# Reshaping a nanobody against a YafQ family toxin

Our target is the YafQ family addiction module toxin from Helicobacter pylori.

Target sequence: MLEIELKKKFTKDLKKHILNQKIELEVFDLVVENLRNQIPLDKRFKDHALSGTHKGCRECHIKPDVLLVYRVKDNVLTLVRLGSHSELF

Starting nanobody, numbered sequentially rather than by an antibody scheme: EVQLQASGGGLVQAGGSLRLSCAASRSSGILYTMGWYRQAPGKQRELVASIDIDGDAIYPDSVKGRFAISRDNAENTVYLQMNSLKPEDTAVYYCNTIDLKGRDFWGQGTQVTVSS

A model of the two together, with the target as the first chain:
């Protein structure tokens, strides 16, 4: 089971989505739990590697318009950003 | 399952300070709210301080300005700095956390006694 690290921008992102009722928390928790246990995500989450400024990170779709940007390195799951494509890129 | 380990209580003279800490187990996942409650004999448990995942804190008027809550997300630990302690602050202090599913988890409590 990976340790979890939360980037400051991620905690702000998560709080914003919770306050605006824009996130299904059970789905989000399922995705994070699978990542933490290194279980492959279901294809519906469209998990893939990022390039460019986010090289070394991956993204997946909690829902079509809510992306989770994360990184796994050295037994740590780092949650980097959460939001729509336009908010994050 | 979240397990909470609290420490730092004890006996202190009025006007003194104490720092409480409470660590959640590493297996706890994401904890949205962490906080401290207290219960004096014959009274109901009351909120002392809470802090959300982004670091925004809430205090009742009875402790505002004297107590400061903080959290370390990397260590899954919440702290309560208690300054200018009064005899009426005497209570068992409990740490609490709420996960993303809204489930509450509680520590075993630690006694804080403020003598006059």
């Amino acid at each position: 089971m990976l340790e979890i690290e939360l980037k400051k921008k991620f905690t702000k992102d998560l709080k914003k989505h919770i306050l605006n009722q824009k996130i299904e928390l059970e789905v989000f928790d399922l995705v994070v739990e699978n990542l933490r246990n290194q279980i492959p995500l279901d294809k519906r989450f469209k998990d893939h590697a990022l390039s460019g400024t986010h090289k070394g990170c991956r993204e997946c779709h909690i829902k079509p318009d809510v992306l989770l940007v994360y990184r796994v390195k050295d037994n740590v799951l780092t949650l980097v950003r959460l939001g729509s494509h336009s908010e994050l890129f | 399952e979240v397990q909470l380990q609290a420490s730092g209580g004890g006996l202190v003279q009025a006007g003194g300070s104490l720092r409480l800490s409470c660590a959640a187990s590493r297996s706890s996942g994401i904890l949205y709210t962490m906080g401290w409650y207290r219960q004096a004999p014959g009274k109901q448990r009351e909120l002392v301080a809470s802090i959300d995942i982004d670091g925004d804190a809430i205090y009742p008027d009875s402790v505002k300005g004297r107590f400061a809550i903080s959290r370390d997300n990397a260590e899954n630990t919440v702290y309560l700095q208690m300054n200018s302690l009064k005899p009426e602050d005497t209570a068992v202090y409990y740490c609490n956390t709420i996960d993303l599913k809204g489930r509450d988890f509680w520590g075993q409590g630690t006694q804080v006694t403020v003598s006059s």

Every structure and outcome here is a computed prediction, with nothing measured at the bench.

## 1. Tyr32→His

We begin in the nanobody's CDR1 with Tyr32→His, replacing a ring that rests against target Ile18. The candidate scores below the starting design, which remains our incumbent. No reliable pose emerges, so we can only infer that the smaller, more polar ring suits this greasy contact less well.

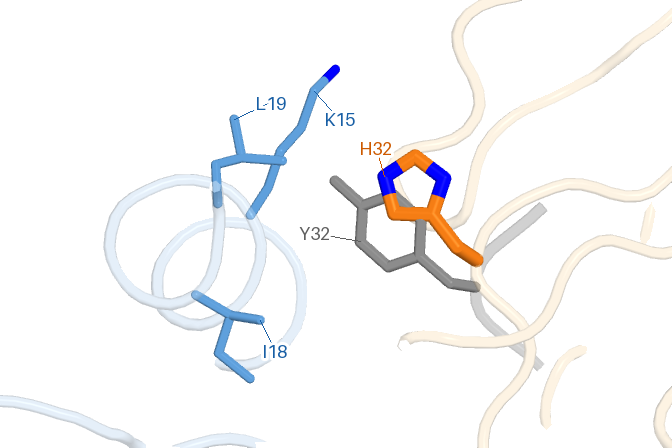
Tyr32→His, with the old side chain gray, the new one orange, and target Lys15, Ile18 and Leu19 blue. These views use one predicted model apiece and draw its polar contacts as dashes; the description keeps to bonds found in a majority of the models.

## 2. Asp54→Tyr

In CDR2, Asp54 lies against target Lys12 and Lys15, forming a salt bridge with Lys12. With Asp54→Tyr, the design scores far below the incumbent. Its placement becomes uncertain, plausibly because a bulky, neutral ring cannot replace an acid between two positive charges.

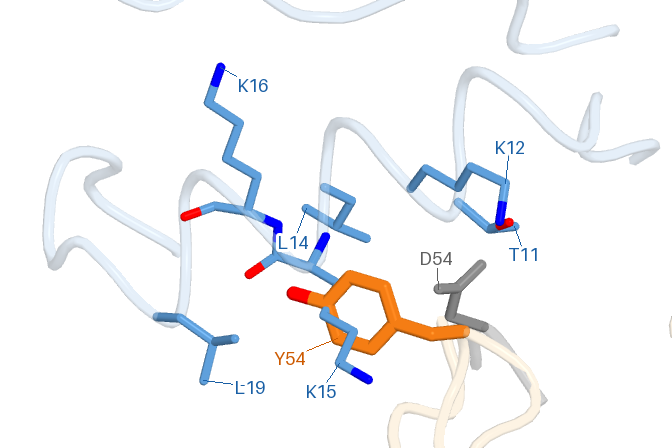
Asp54→Tyr laid onto the earlier pose, near target Thr11, Lys12 and Lys15.

## 3. Leu100→Ile and Lys101→Leu

Now take two CDR3 substitutions, Leu100→Ile and Lys101→Leu. The old leucine touches target Phe28, and the lysine pairs with target Asp29. This candidate scores above the incumbent and takes its place.

Ile100 meets target Phe28 and Asp29, while Leu101 lies along target Leu25, Glu26 and Asp29. Broader packing on this helix may outweigh the lost salt bridge, though we cannot divide the credit between the substitutions.

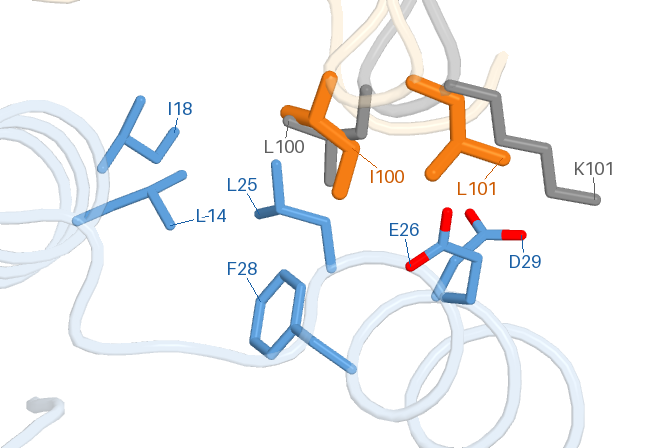
Leu100→Ile and Lys101→Leu beside target Leu25, Glu26, Phe28 and Asp29.

## 4. Leu101→Ala

Leu101→Ala shortens the side chain now spanning target Leu25, Glu26 and Asp29. The result scores below the incumbent. Alanine only grazes Asp29, and a new salt bridge from binder Arg103 to that residue does not compensate. Leucine's reach appears to matter.

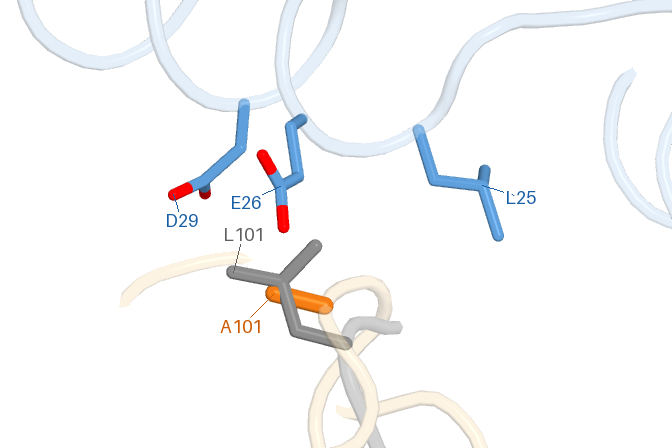
Leu101→Ala with target Leu25, Glu26 and Asp29.

## 5. Arg26→His and Ile53→Met

Binder Arg26 forms a salt bridge with target Glu3, and Ile53 in CDR2 sits against target Leu6 and Thr11. Together, Arg26→His and Ile53→Met score below the incumbent.

His26 makes a backbone hydrogen bond with target Arg36, and Met53 touches target Thr11 and Leu14. Neighboring CDR1 contacts rearrange, and binder Asp54 loses its bridge to target Lys12. Giving up Leu6 or the charge pairs could be costly, but neither substitution is isolated.

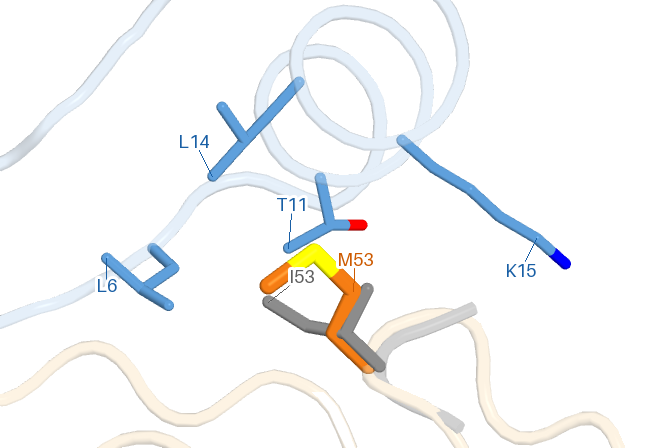
Ile53→Met among target Leu6, Thr11, Leu14 and Lys15.

## 6. Arg26→Tyr

What about Arg26→Tyr alone, again replacing the CDR1 partner of target Glu3? It scores below the incumbent. Tyrosine finds no lasting contact, and binder Ser28 loses its backbone hydrogen bond with target Arg36. The loop seems to surrender polar contacts for nothing in return.

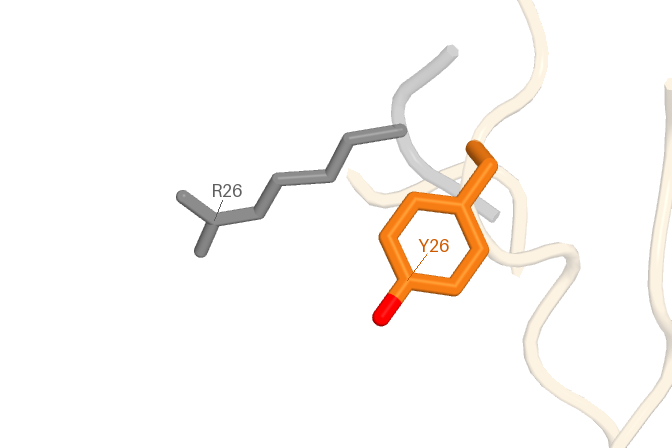
Arg26→Tyr, with the old binder laid onto the new pose and no target residue near enough to draw.

## 7. Ile30→Thr

Ile30→Thr changes a CDR1 residue nestled against target Leu6, Phe10 and Phe28. Here the candidate scores far below the incumbent, and no dependable pose is found. Threonine probably offers too little hydrocarbon and brings a hydroxyl into oily surroundings.

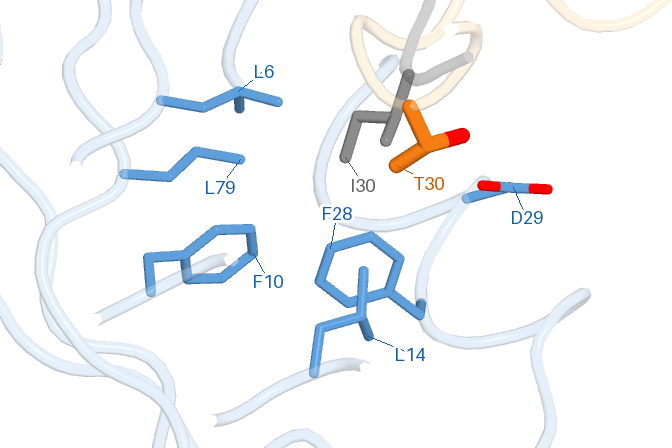
Ile30→Thr facing target Leu6, Phe10, Leu14 and Phe28.

## 8. Asp52→Tyr

Back in CDR2, Asp52 touches target Lys15 and forms a salt bridge with it. Asp52→Tyr scores above the incumbent, so we carry it forward.

Tyr52 still lies against Lys15, while binder Asp54 switches its salt bridge from target Lys12 to Lys15 and gains contact with Thr11. One reading is that the ring covers the lysine's hydrocarbon stem while nearby acids satisfy its charge.

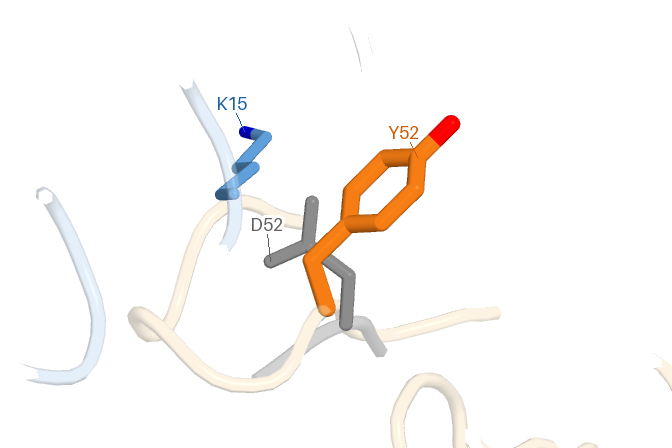
Asp52→Tyr next to target Lys15.

## 9. Ile53→Ser

Next door, Ile53→Ser replaces the side chain resting on target Leu6 and Thr11. This design scores far below the incumbent and cannot be placed with confidence. Small, polar serine presumably leaves that patch poorly covered.

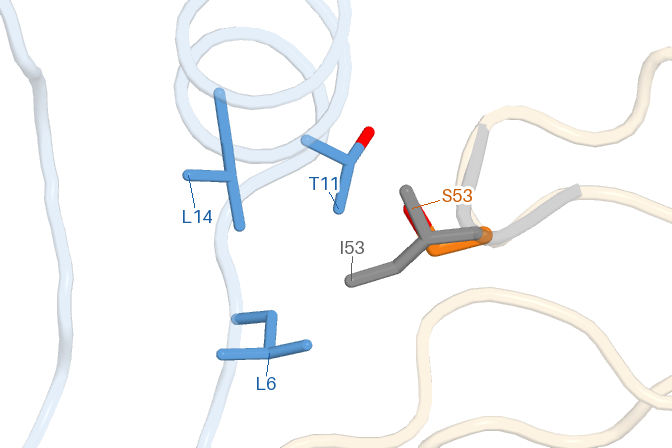
Ile53→Ser laid onto the earlier pose, with target Leu6, Thr11 and Leu14.

## 10. Gly29→Arg and Tyr32→Phe

In CDR1, Gly29 just brushes target Arg36, while Tyr32 contacts target Lys15 and Ile18. The combination of Gly29→Arg and Tyr32→Phe scores below the incumbent.

Phe32 keeps both contacts and adds target Leu19, but Arg29 still only brushes Arg36. Binder Ser28 loses its backbone hydrogen bond there, and Ile100 trades target Asp29 for Ile18. The cost could lie in the added positive charge or in the missing hydroxyl.

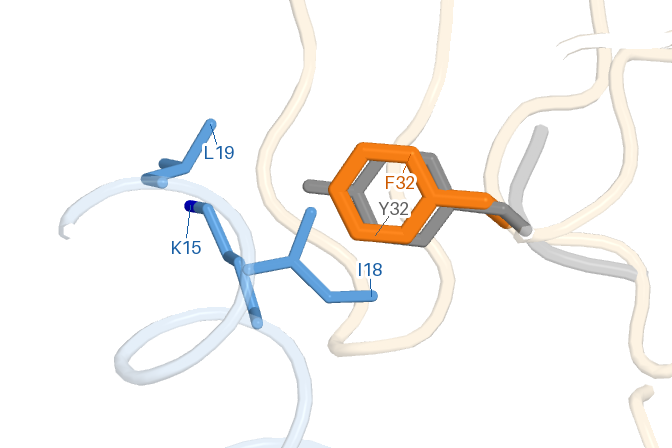
Tyr32→Phe alongside target Lys15, Ile18 and Leu19.

## 11. Tyr52→Ser and Leu101→Val

Tyr52→Ser changes the ring on target Lys15, and Leu101→Val changes the side chain along target Leu25, Glu26 and Asp29. The pair scores far below the incumbent.

Valine keeps the same partners, and binder Arg103 gains a bridge to Asp29. Serine hardly reaches Lys15, however, while binder Tyr32 and Asp54 lose packing on target Lys15 and Lys12, respectively. That suggests trouble around the lysines, without clearing valine.

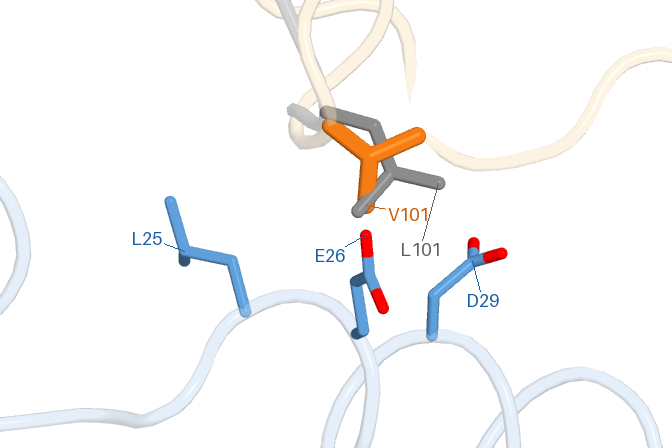
Leu101→Val against target Leu25, Glu26 and Asp29.

## 12. Arg26→Glu and Leu101→Asn

By now, binder Arg26 only skims target Arg36, while Leu101 still spans target Leu25, Glu26 and Asp29. With Arg26→Glu and Leu101→Asn, the candidate scores far below the incumbent. We have no trustworthy pose to inspect. Losing nonpolar packing at 101 would fit the alanine result, although the charge reversal may contribute.

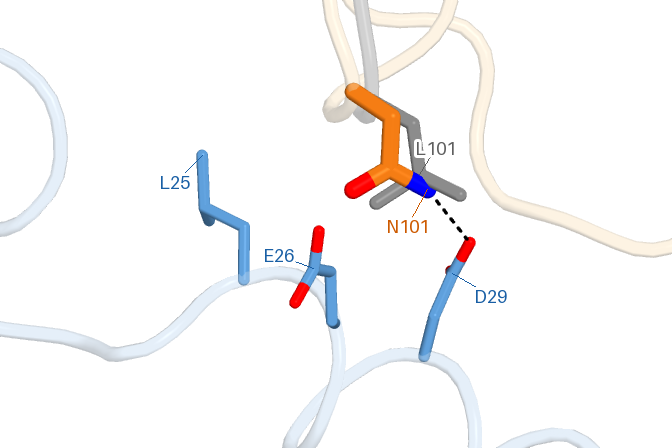
Leu101→Asn near target Leu25, Glu26 and Asp29.

## 13. Gly29→Ser and Ile30→Leu

Consider Gly29→Ser with Ile30→Leu. In the incumbent, the glycine grazes target Arg36, and the isoleucine now touches target Phe28 and Val32. The candidate scores above the incumbent, and both substitutions stay.

Binder Ser29 hydrogen-bonds to target Asp29, and Leu30 settles against target Leu6, Phe10 and Phe28. Meanwhile, binder Ser28 loses its backbone bond to target Arg36, and binder Arg26 approaches that like charge. The new hydrogen bond, leucine's different branching, or both may outweigh these costs.

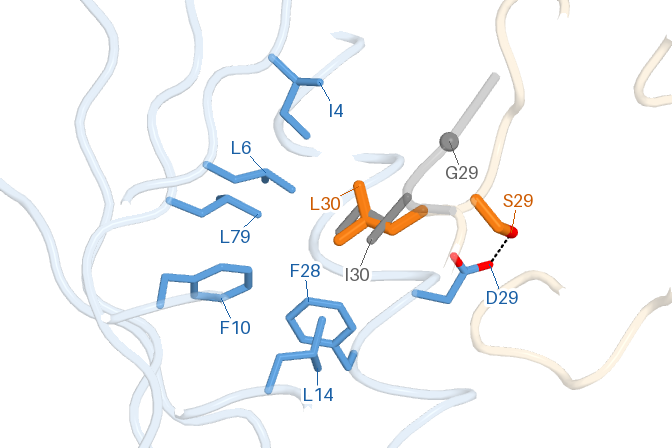
Gly29→Ser and Ile30→Leu with target Leu6, Phe10, Phe28 and Asp29.

## 14. Ser28→Arg

Ser28→Arg alters a CDR1 residue in only glancing contact with target Asp29 and Arg36. It scores about level with the incumbent, which we keep. Arginine scarcely reaches Asp29. At target Arg36, both the like-charge encounter with binder Arg26 and a backbone hydrogen bond from binder Ser27 disappear, perhaps offsetting each other.

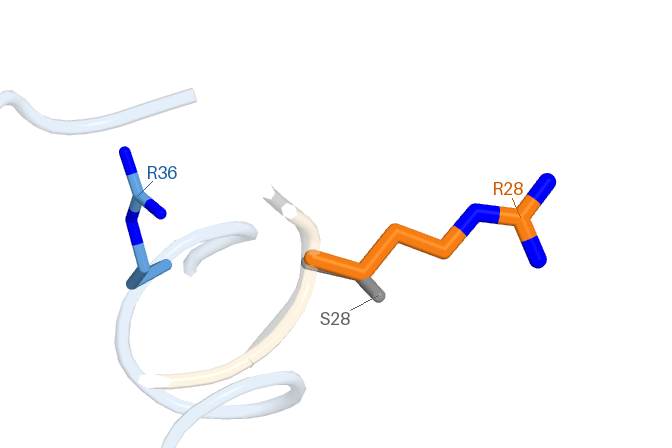
Ser28→Arg and target Arg36.

## 15. Leu30→His and Tyr32→Leu

Binder Leu30 sits on target Leu6, Phe10 and Phe28, and Tyr32 on target Lys15 and Ile18. Apply Leu30→His and Tyr32→Leu, and the design scores far below the incumbent, with no convincing pose. Polarity at position 30 echoes the threonine candidate, but losing the ring at 32 could also hurt.

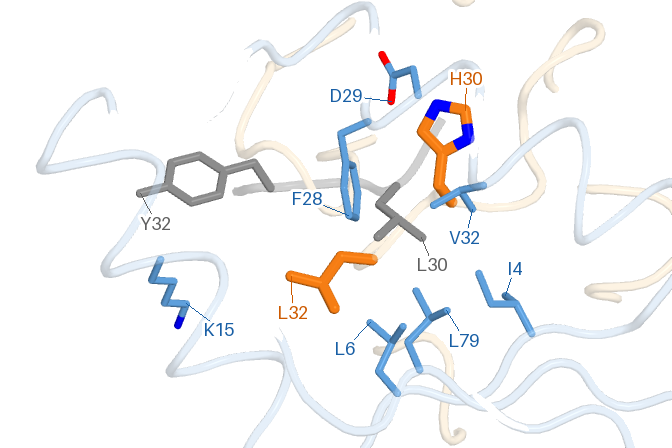
Leu30→His and Tyr32→Leu amid target Leu6, Lys15 and Phe28.

## 16. Arg26→Phe and Tyr32→Glu

Arg26→Phe replaces a residue now touching target Met1 and close to target Arg36, while Tyr32→Glu replaces the ring on target Lys15 and Ile18. This pair scores far below the incumbent. Without a reliable pose, contacts cannot tell us why, though glutamate seems a poor partner for Ile18, even with a lysine nearby.

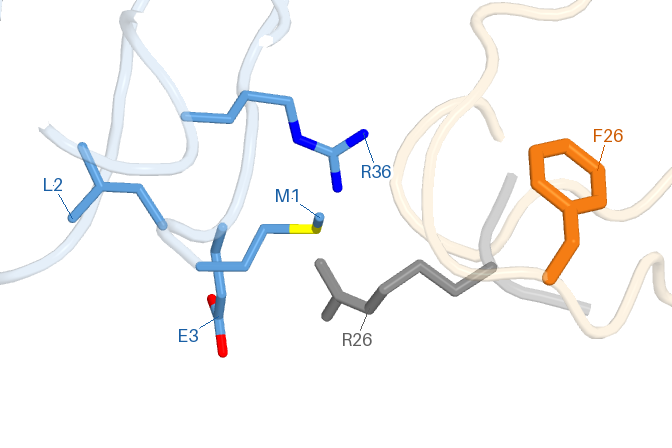
Arg26→Phe laid onto the earlier pose, near target Met1, Leu2, Glu3 and Arg36.

## What this target wants

The best design is candidate 13, which scores far above the start and has a confidently predicted interface. It carries Gly29→Ser, Ile30→Leu, Asp52→Tyr, Leu100→Ile and Lys101→Leu.

Final sequence: EVQLQASGGGLVQAGGSLRLSCAASRSSSLLYTMGWYRQAPGKQRELVASIYIDGDAIYPDSVKGRFAISRDNAENTVYLQMNSLKPEDTAVYYCNTIDILGRDFWGQGTQVTVSS

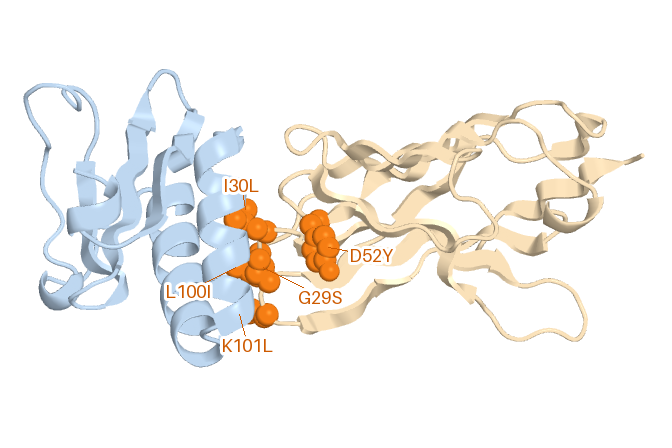
The final complex, with the target pale blue, the binder pale orange and side chains that differ from the start as orange spheres.

The predictions favor nonpolar side chains from all three binder loops: Leu30 against target Leu6, Phe10 and Phe28, Ile53 against target Leu6 and Thr11, and Ile100 and Leu101 along the target helix from Leu25 to Asp29.

Around target Lys15, they favor rings and acids together, with binder Tyr32 and Tyr52 providing packing and Asp54 and Asp56 providing salt bridges. Binder Ser29 adds a hydrogen bond, although its separate value is untested.

They argue against polar residues at binder positions 30 and 53, a shorter side chain at 101, and tyrosine in place of Asp54. Every candidate replacing Tyr32 or Arg26 also scores lower, though most carry a second substitution. Finally, a salt bridge need not be kept at all costs: at binder positions 52 and 101, the favored designs give one up for an uncharged side chain that lies against the target.